# An antibody against the loops of a YlxR domain

The target was a YlxR domain-containing protein from Fundidesulfovibrio, and the sequence used may represent just one domain of it. The site was mostly loops, with a little helix and strand, and the binder was an antibody Fv.

Target sequence: MNPRNEPYAGPVRTCMVCRRRFPKHELTRHIWNGDLTPDVAQILPGRGYYRCAGEACTAKFPKRAAAARKGKGEGKRDEA

Starting antibody: VH: EVQLQESGPSLVKPSQTLSLTCSVTGDSITKGPRSWIRKFPGNKLEYMGYILPSGSTHYHPSLKSRISITRDTSKNQYYLQLNSVTTEDTATYYCASLKEEVWGAGTTVTVSS VL: DIVLTQSPATLSVTPGDSVSLSCRASQSVNNFLHWYQQKSHESPRLLIKYASTLESGIPSRFSGSGSGTDFTLSINSVETEDFGMYFCQQLKSSSFTFGGGTKLEIK

In silico complex, binder last:
């Protein structure tokens, strides 16, 4: 059971663009493998890059993920 | 050992709703994505859709208006409903554990009047 | 949809032959491509994941290669148990798709 206002206790991730934290399932996971590939099913191996559904965040995300891949990034290696 | 088993009718009339159950043993259905795939006569495979641990679903666009994937975590079962079937929906239906690559044995459904 | 085109549709061989099966994608799928085998009256069996990684328990005579749009499944010295259908599947798009299949049959 998951009451409407119950605090979320599951995994949390940070949107790479807006820096806000969300339940993992509210974010779209991406992995970098040749390009920035959406991983909707959350099954693909590799470092996860997460964005929220906001339009501004969606638009800015490709550049932010590319920068994070080259150096210190917002994302952290996690398994799918 | 994780096992998946499809169940449901083998014969459905055109315009009816096809309803199938996938019963899972040996692991929780909330541990990963759970999917439905079908194989048509002529050996064509179609990935129909999947349900995520969160309960969110993703459906193949060609089926989006007719398909529903749901689950009952207390029974460790998930379900396929396919509305308004035609003879073109005649196929063997598989449930599968997407990440673990475990498949059910399949159940053949014929759509015929 | 990402379309996967497998060729040839049917490949007739004698046990001991080495063969290659082709899968071509309508757009790049990077290395997100799996190969499955399906024998009559069986569920599909994963052979190769992510273009080239051999699945545990699969004989080493199977191998996969390619990336982007062109992929190959190779079977070195076909055994009688290898006859059946072979499918590629892409996982690049969230709407997963399969190729049309190649039937490997005895000559």
């Amino acid at each position: 059971m998951n009451p409407r206002n119950e605090p979320y206790a599951g995994p949390v991730r940070t949107c790479m663009v807006c820096r806000r934290r969300f339940p993992k399932h509210e974010l779209t996971r991406h992995i970098w493998n040749g390009d920035l590939t959406p991983d909707v099913a959350q099954i693909l191996p590799g470092r996860g890059y997460y964005r929220c559904a906001g339009e501004a965040c969606t638009a800015k995300f490709p550049k932010r993920a590319a920068a994070a891949r080259k150096g210190k990034g917002e994302g952290k290696r996690d398994e799918a | 050992e994780v096992q998946l088993q499809e169940s449901g009718p083998s014969l459905v009339k055109p315009s009816q709703t096809l309803s199938l159950t996938c019963s899972v043993t040996g692991d929780s259905i909330t541990k990963g994505p759970r999917s439905w795939i079908r194989k048509f006569p002529g050996n064509k495979l179609e990935y129909m859709g999947y349900i995520l641990p969160s309960g969110s679903t993703h459906y193949h666009p060609s089926l989006k208006s007719r398909i529903s994937i749901t689950r009952d975590t207390s029974k460790n079962q998930y379900y396929l409903q396919l509305n308004s079937v035609t003879t073109e929906d005649t196929a063997t239906y598989y449930c599968a554990s997407l990440k673990e690559e475990v498949w059910g044995a399949g159940t053949t459904v014929t759509v015929s009047s | 949809d990402i379309v996967l085109t497998q060729s040839p549709a049917t490949l007739s061989v004698t046990p001991g032959d080495s063969v290659s099966l082709s899968c071509r994608a309508s757009q790049s799928v990077n290395n997100f491509l799996h190969w499955y085998q399906q024998k009559s009256h069986e569920s599909p069996r994963l052979l190769i994941k992510y273009a080239s990684t051999l699945e545990s328990g699969i004989p080493s005579r199977f191998s996969g290669s390619g990336s982007g749009t062109d992929f190959t499944l190779s079977i070195n010295s076909v055994e009688t148990e290898d006859f059946g259908m072979y499918f590629c599947q892409q996982l690049k798009s969230s709407s997963f798709t399969f190729g049309g299949g190649t039937k490997l049959e005895i000559k």

All structures here were computed, and the changes in binding came from a model's assessment of those predicted interfaces, not from measurements.

Antibody residues carry H: for the heavy chain or L: for the light chain, numbered sequentially along each. Residues without a prefix are the target's. Each mutant was built on the best design so far, called the template, and compared with it.

## The light-chain loops and their heavy-chain neighbors

The first mutant combined L to M at position H:52, N to A at L:30, F to W at L:32 and L to R at L:91. In the starting design, H:L52 rested on A41, and L:N30 hydrogen-bonded to D35, T37 and the backbone of N33. L:F32 lay against I31, N33, T37 and L44, while L:L91 grazed I43 and L44. Compared with the template, this mutant showed a large loss of predicted affinity. It could not be placed confidently on the target. Lost hydrogen bonds, extra bulk or a charge beside hydrophobic residues could each have contributed.

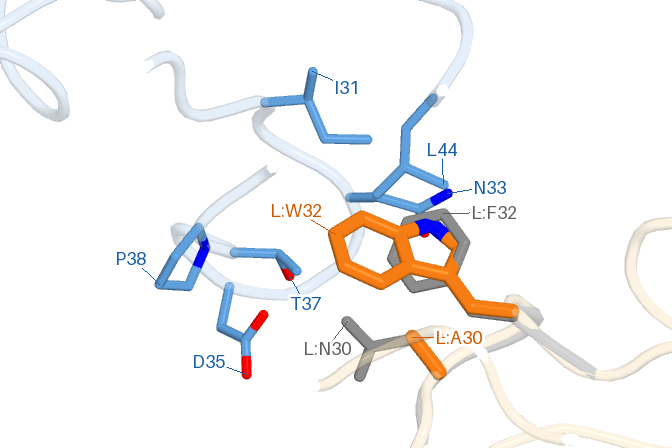
F to W at L:32 and N to A at L:30, laid onto the template's pose near I31, N33, D35, T37 and L44, with old side chains gray, new ones orange and target residues blue. Here and below, any dashes link polar atoms that lie close in one sampled model; the text goes by what most predictions agree on, which may be fewer bonds.

Next came N to S at position L:31, where the asparagine hydrogen-bonded to N33. Predicted affinity turned out about the same. The serine made no steady contact, suggesting that this bond was dispensable. The template stayed.

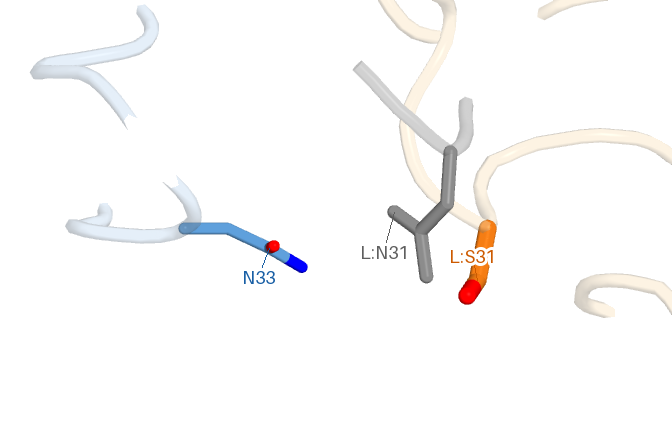
N to S at L:31, beside N33.

Another mutant joined S to Y at position H:54, Y to R at L:50, S to V at L:94 and F to R at L:96. The original residues touched H25, P45 and V40, respectively, and L:F96 brushed A41 and I43. With the template as reference, computed affinity decreased. No reliable pose emerged. Two arginines facing largely nonpolar surface were plausible culprits, but no single substitution could be blamed.

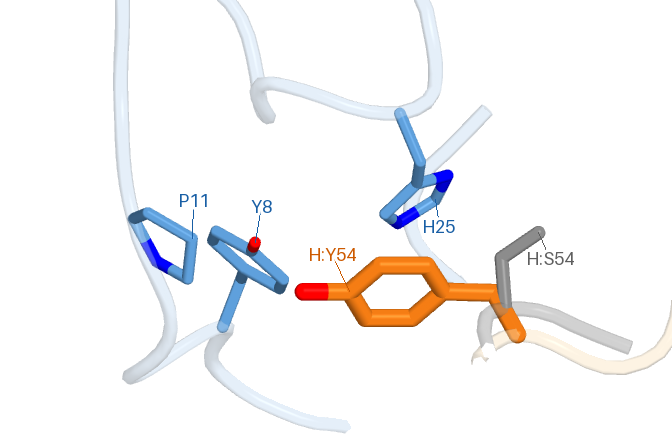
S to Y at H:54, with Y8, P11 and H25.

Y to H at position L:50 replaced the ring that sat on P45. Binding-wise, the mutant was predicted to be essentially unchanged, and it was not kept. Histidine still lay on P45. Flat rings often stack well against proline, and a smaller one apparently sufficed.

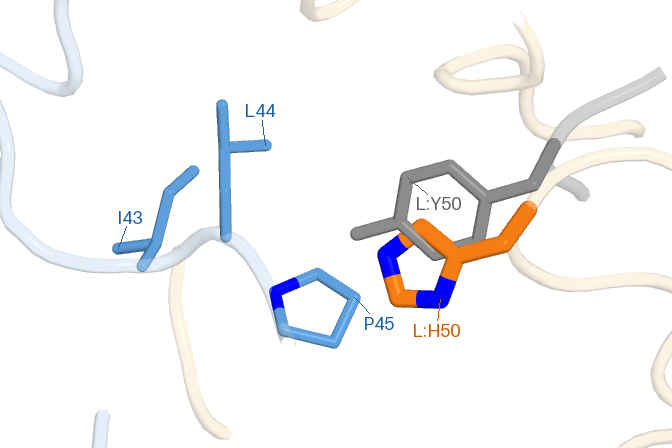
Y to H at L:50, near I43, L44 and P45.

## The surface around I43 and L44

L to D at position L:91 changed a leucine that only just reached I43 and L44. The modelled effect on binding was strongly unfavorable, and the complex had no dependable pose. A carboxylate there would probably have had to shed water with no charged partner to compensate. Even a lightly touching position could evidently be particular about chemistry.

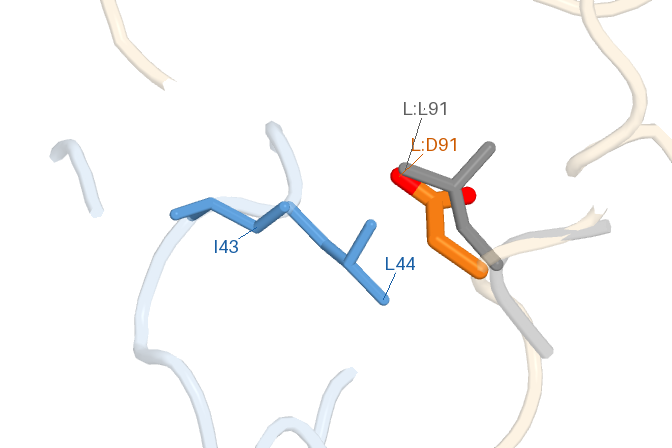
L to D at L:91, laid onto the template's pose beside I43 and L44.

The next mutant carried L to E at position H:98, F to H at L:32, Y to I at L:50 and S to T at L:94. H:L98 had packed against I43, L:F32 against I31, N33, T37 and L44, L:Y50 against P45 and L:S94 against V40. This antibody was expected to bind far less tightly. Its position on the target was uncertain. The glutamate may have repeated the problem of charge near I43, though any of the four could have mattered.

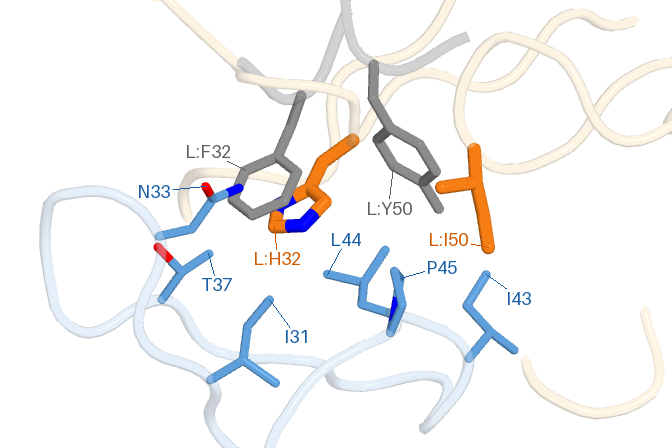
F to H at L:32 and Y to I at L:50, with I31, N33, T37, L44 and P45.

L to V at position L:91 shortened the side chain at the edge of I43 and L44. Against the template, the mutant showed no real change in predicted affinity and was set aside. Valine skimmed only L44, while L:F96 settled onto A41 and I43. Taken with the aspartate, this suggested that staying nonpolar mattered more than exact size.

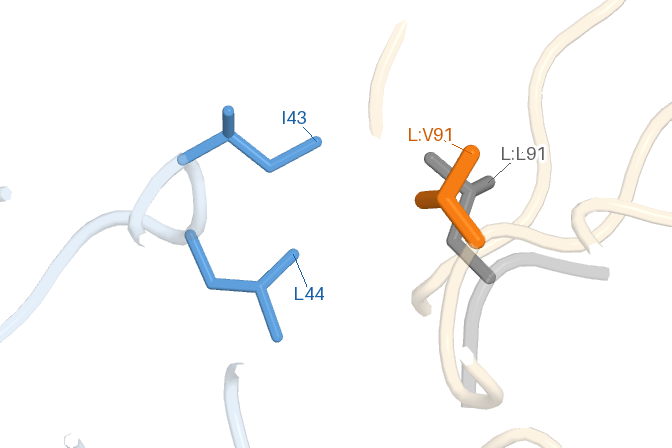
L to V at L:91, beside I43 and L44.

## The heavy-chain loops

P to N at position H:33 replaced a proline nestled against A41 and I43. Computed affinity came out level with the template, which stayed. The asparagine touched A41 and hydrogen-bonded to its backbone, but the I43 contact disappeared, as did that between H:L52 and A41. The new bond may simply have offset the lost packing.

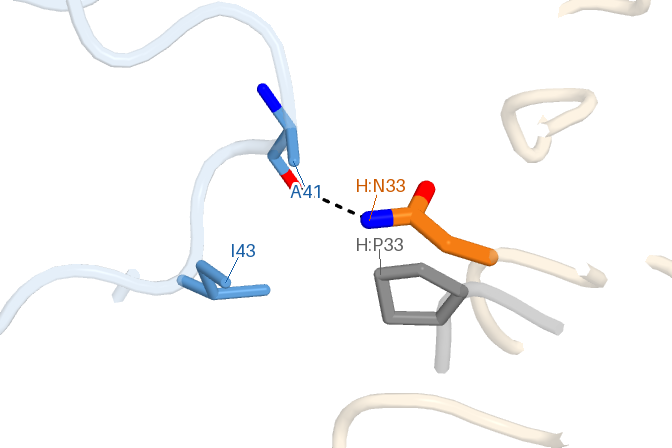
P to N at H:33, with A41 and I43.

E to Y at position H:101 altered a residue with no steady target contact. Predicted affinity was maintained, and the substitution was dropped. Tyrosine did not engage the target either, which probably explained the result, although L:F96 picked up contact with A41.

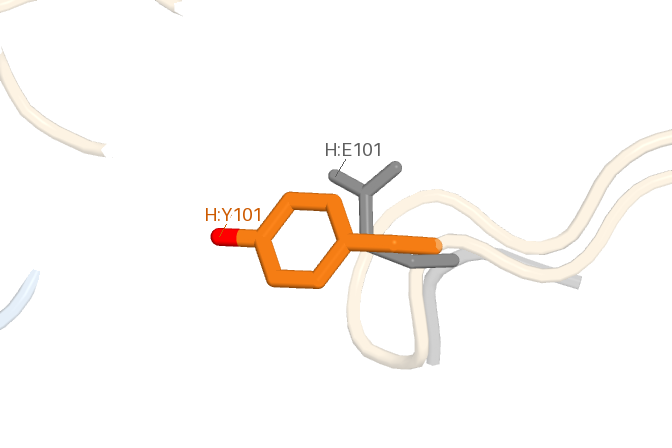
E to Y at H:101, with no target residue close enough to be drawn.

K to P at position H:99 removed a lysine that leaned on I43 and hydrogen-bonded to the backbone of A80. In modelled binding, the mutant was much like the template and did not replace it. Proline kept the I43 contact without the bond. A80 was the last residue of the target sequence, and a bond to a possibly mobile end may have been worth little.

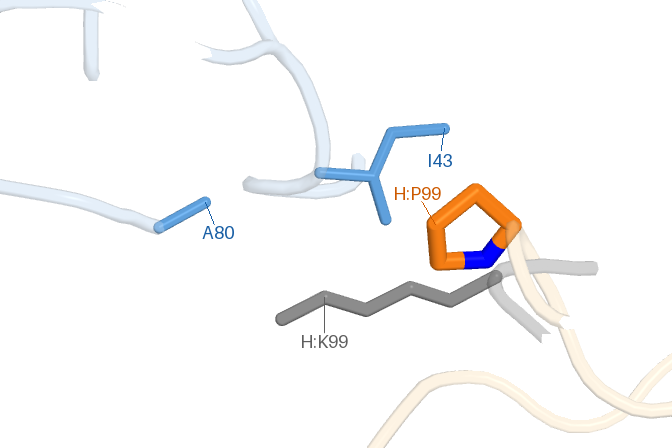
K to P at H:99, with I43 and A80.

## The edge at H25 and the side of A41

S to Q at position H:54 lengthened a side chain that touched H25. The predicted effect on binding was negligible, so serine stayed. Glutamine also packed only against H25, its extra length finding no new partner.

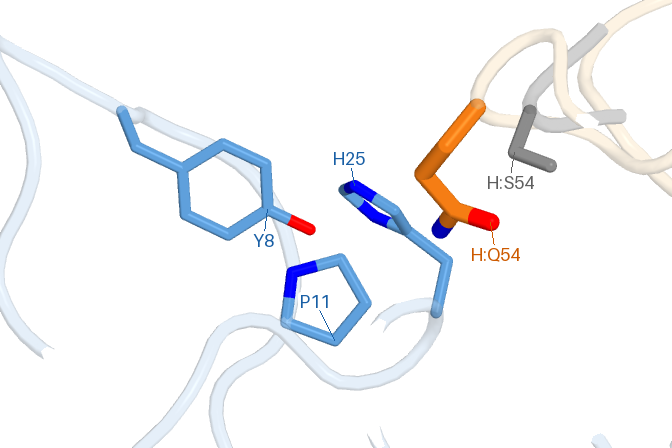
S to Q at H:54, near Y8, P11 and H25.

S to Y at position H:54, this time alone, put a ring in place of that same serine on H25. The antibody was expected to bind more tightly, and it became the template. Tyrosine reached Y8 and P11 as well as H25, and its broad face plausibly suited these three ring-bearing residues. The earlier loss in the group containing it therefore probably involved its companions.

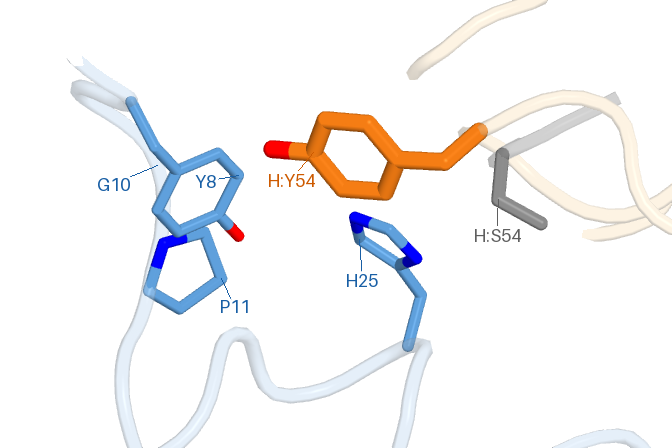
S to Y at H:54, with Y8, G10, P11 and H25.

F to L at position L:96 replaced the ring that brushed A41 and I43. Relative to the new template, the mutant showed a loss of predicted affinity and was discarded. Leucine made no steady contact, so the reach or shape of phenylalanine seemed useful despite its light touch.

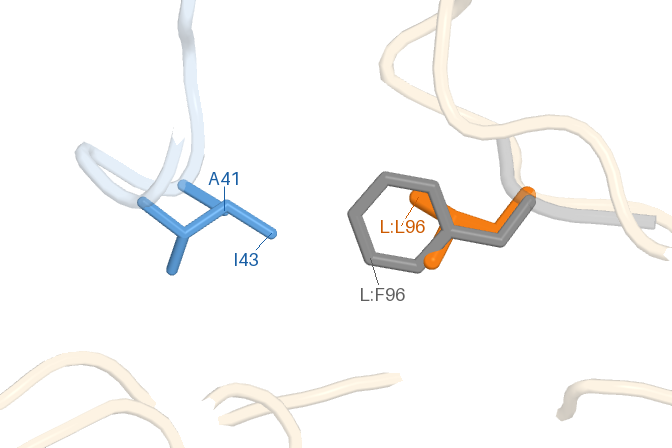
F to L at L:96, beside A41 and I43.

Y to G at position H:54 stripped away the side chain spanning Y8, P11 and H25. Predicted affinity turned out roughly unchanged, and tyrosine stayed. Glycine hardly reached H25. The contacts did not explain this tolerance, which cast doubt on ring packing as the whole reason for tyrosine's gain over serine.

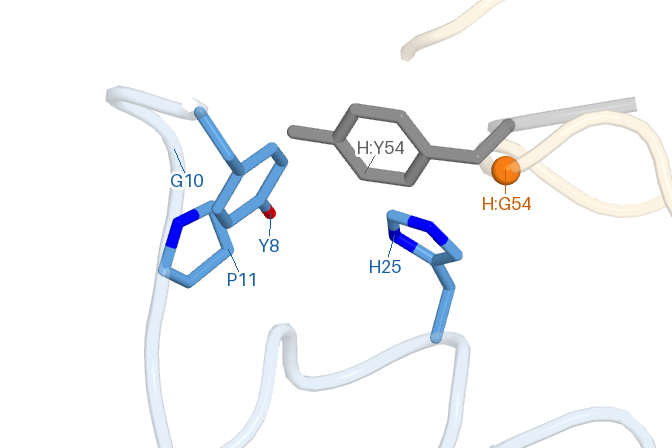
Y to G at H:54, with Y8, G10, P11 and H25.

## The stretch from N33 to P45

N to Y at position L:30 replaced an asparagine that touched N33 and hydrogen-bonded to its backbone and to D35. Computed affinity held about steady, and the template was retained. Tyrosine lay across N33, G34 and D35 without those bonds, apparently an even trade of polar contacts for packing.

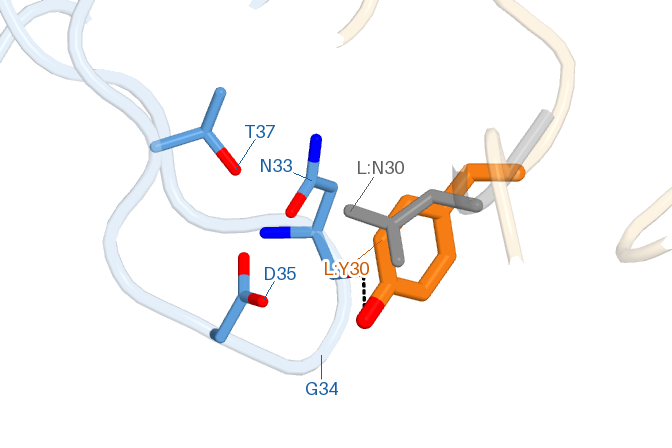
N to Y at L:30, with N33, G34, D35 and T37.

F to L at position L:32 shrank the residue lying against I31, N33, T37 and L44. Binding was predicted to improve, and this mutant became the template. Leucine touched only N33 and L44, but L:L91 now packed on L44 and L:F96 on A41. The smaller, still nonpolar side chain may have let those neighbors seat more closely.

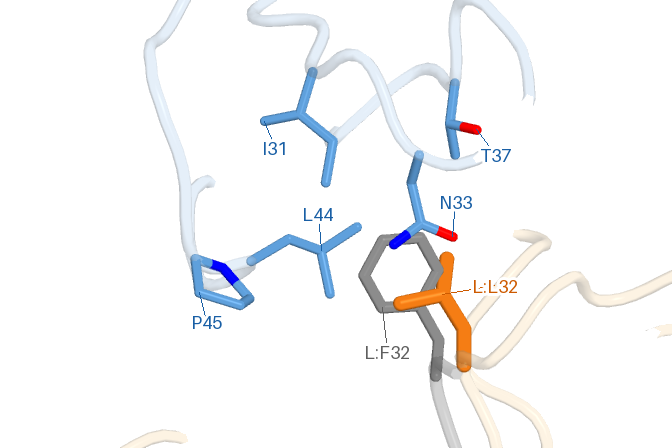
F to L at L:32, with I31, N33, T37, L44 and P45.

Y to Q at position L:50 exchanged the ring on P45 for an amide. The modelled effect was unfavorable, so the substitution was left behind. Glutamine still touched P45. Since histidine had been tolerated on an earlier template, the likely difference was that a flexible polar chain covered proline less well than a ring.

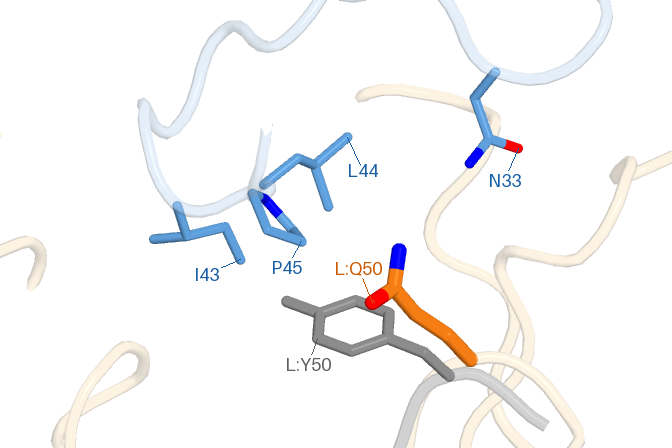
Y to Q at L:50, near N33, I43, L44 and P45.

A further mutant combined L to G at position H:52, H to L at H:58, N to S at L:31 and Y to F at L:50. The outgoing residues packed on A41, packed on V40, hydrogen-bonded to N33 and rested on P45, respectively. It was expected to bind more tightly and became the template.

L:F50 covered both L44 and P45. L:S31 made hydrogen bonds with N33, one involving backbone, and L:N30 gained contact with G34 and a bond to T37. Meanwhile, H:G52 had no steady contact, H:L58 only grazed V40, L:S94 lost V40 and L:F96 lost A41. A closer fit around N33, L44 and P45 may have outweighed those losses. No one substitution could take the credit, and serine at L:31 had been neutral alone.

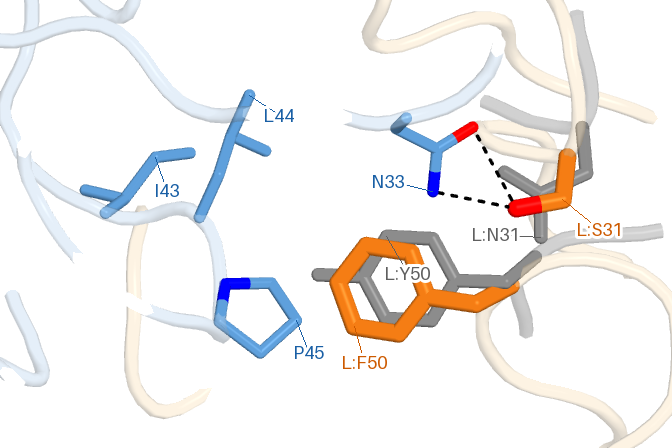
Y to F at L:50 and N to S at L:31, with N33, I43, L44 and P45.

## The whole interface

That last mutant was the best design overall. It carried H:G52, H:Y54, H:L58, L:S31, L:L32 and L:F50. Its predicted binding was far better than that of the starting antibody, with moderate confidence in the modelled interface.

Final antibody: VH: EVQLQESGPSLVKPSQTLSLTCSVTGDSITKGPRSWIRKFPGNKLEYMGYIGPYGSTLYHPSLKSRISITRDTSKNQYYLQLNSVTTEDTATYYCASLKEEVWGAGTTVTVSS VL: DIVLTQSPATLSVTPGDSVSLSCRASQSVNSLLHWYQQKSHESPRLLIKFASTLESGIPSRFSGSGSGTDFTLSINSVETEDFGMYFCQQLKSSSFTFGGGTKLEIK

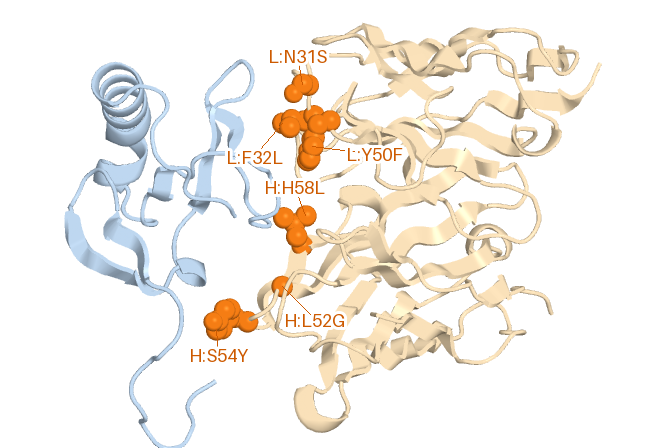
The whole final complex, with the target pale blue, the antibody pale orange and side chains that differ from the start as orange spheres.

The predictions favored a nonpolar cover for A41, I43, L44 and P45, supplied by H:P33, H:Y50, H:L98, L:L32, L:F50, L:L91 and L:F96. They preferred leucine to phenylalanine at L:32, a ring at L:50, a nonpolar side chain at L:91 and phenylalanine to leucine at L:96. At H:54, tyrosine against Y8 and H25 was favored over serine, although glycine did about as well as tyrosine.

Around N33, D35 and T37, the favored design used polar partners: hydrogen bonds from L:N30 and L:S31, and a salt bridge from L:K92 to D35. That lysine was never varied, and individual hydrogen bonds proved replaceable in the models. What the predictions discouraged was charge against the hydrophobic stretch, most clearly aspartate at L:91, along with giving up the ring for glutamine at L:50 or for leucine at L:96.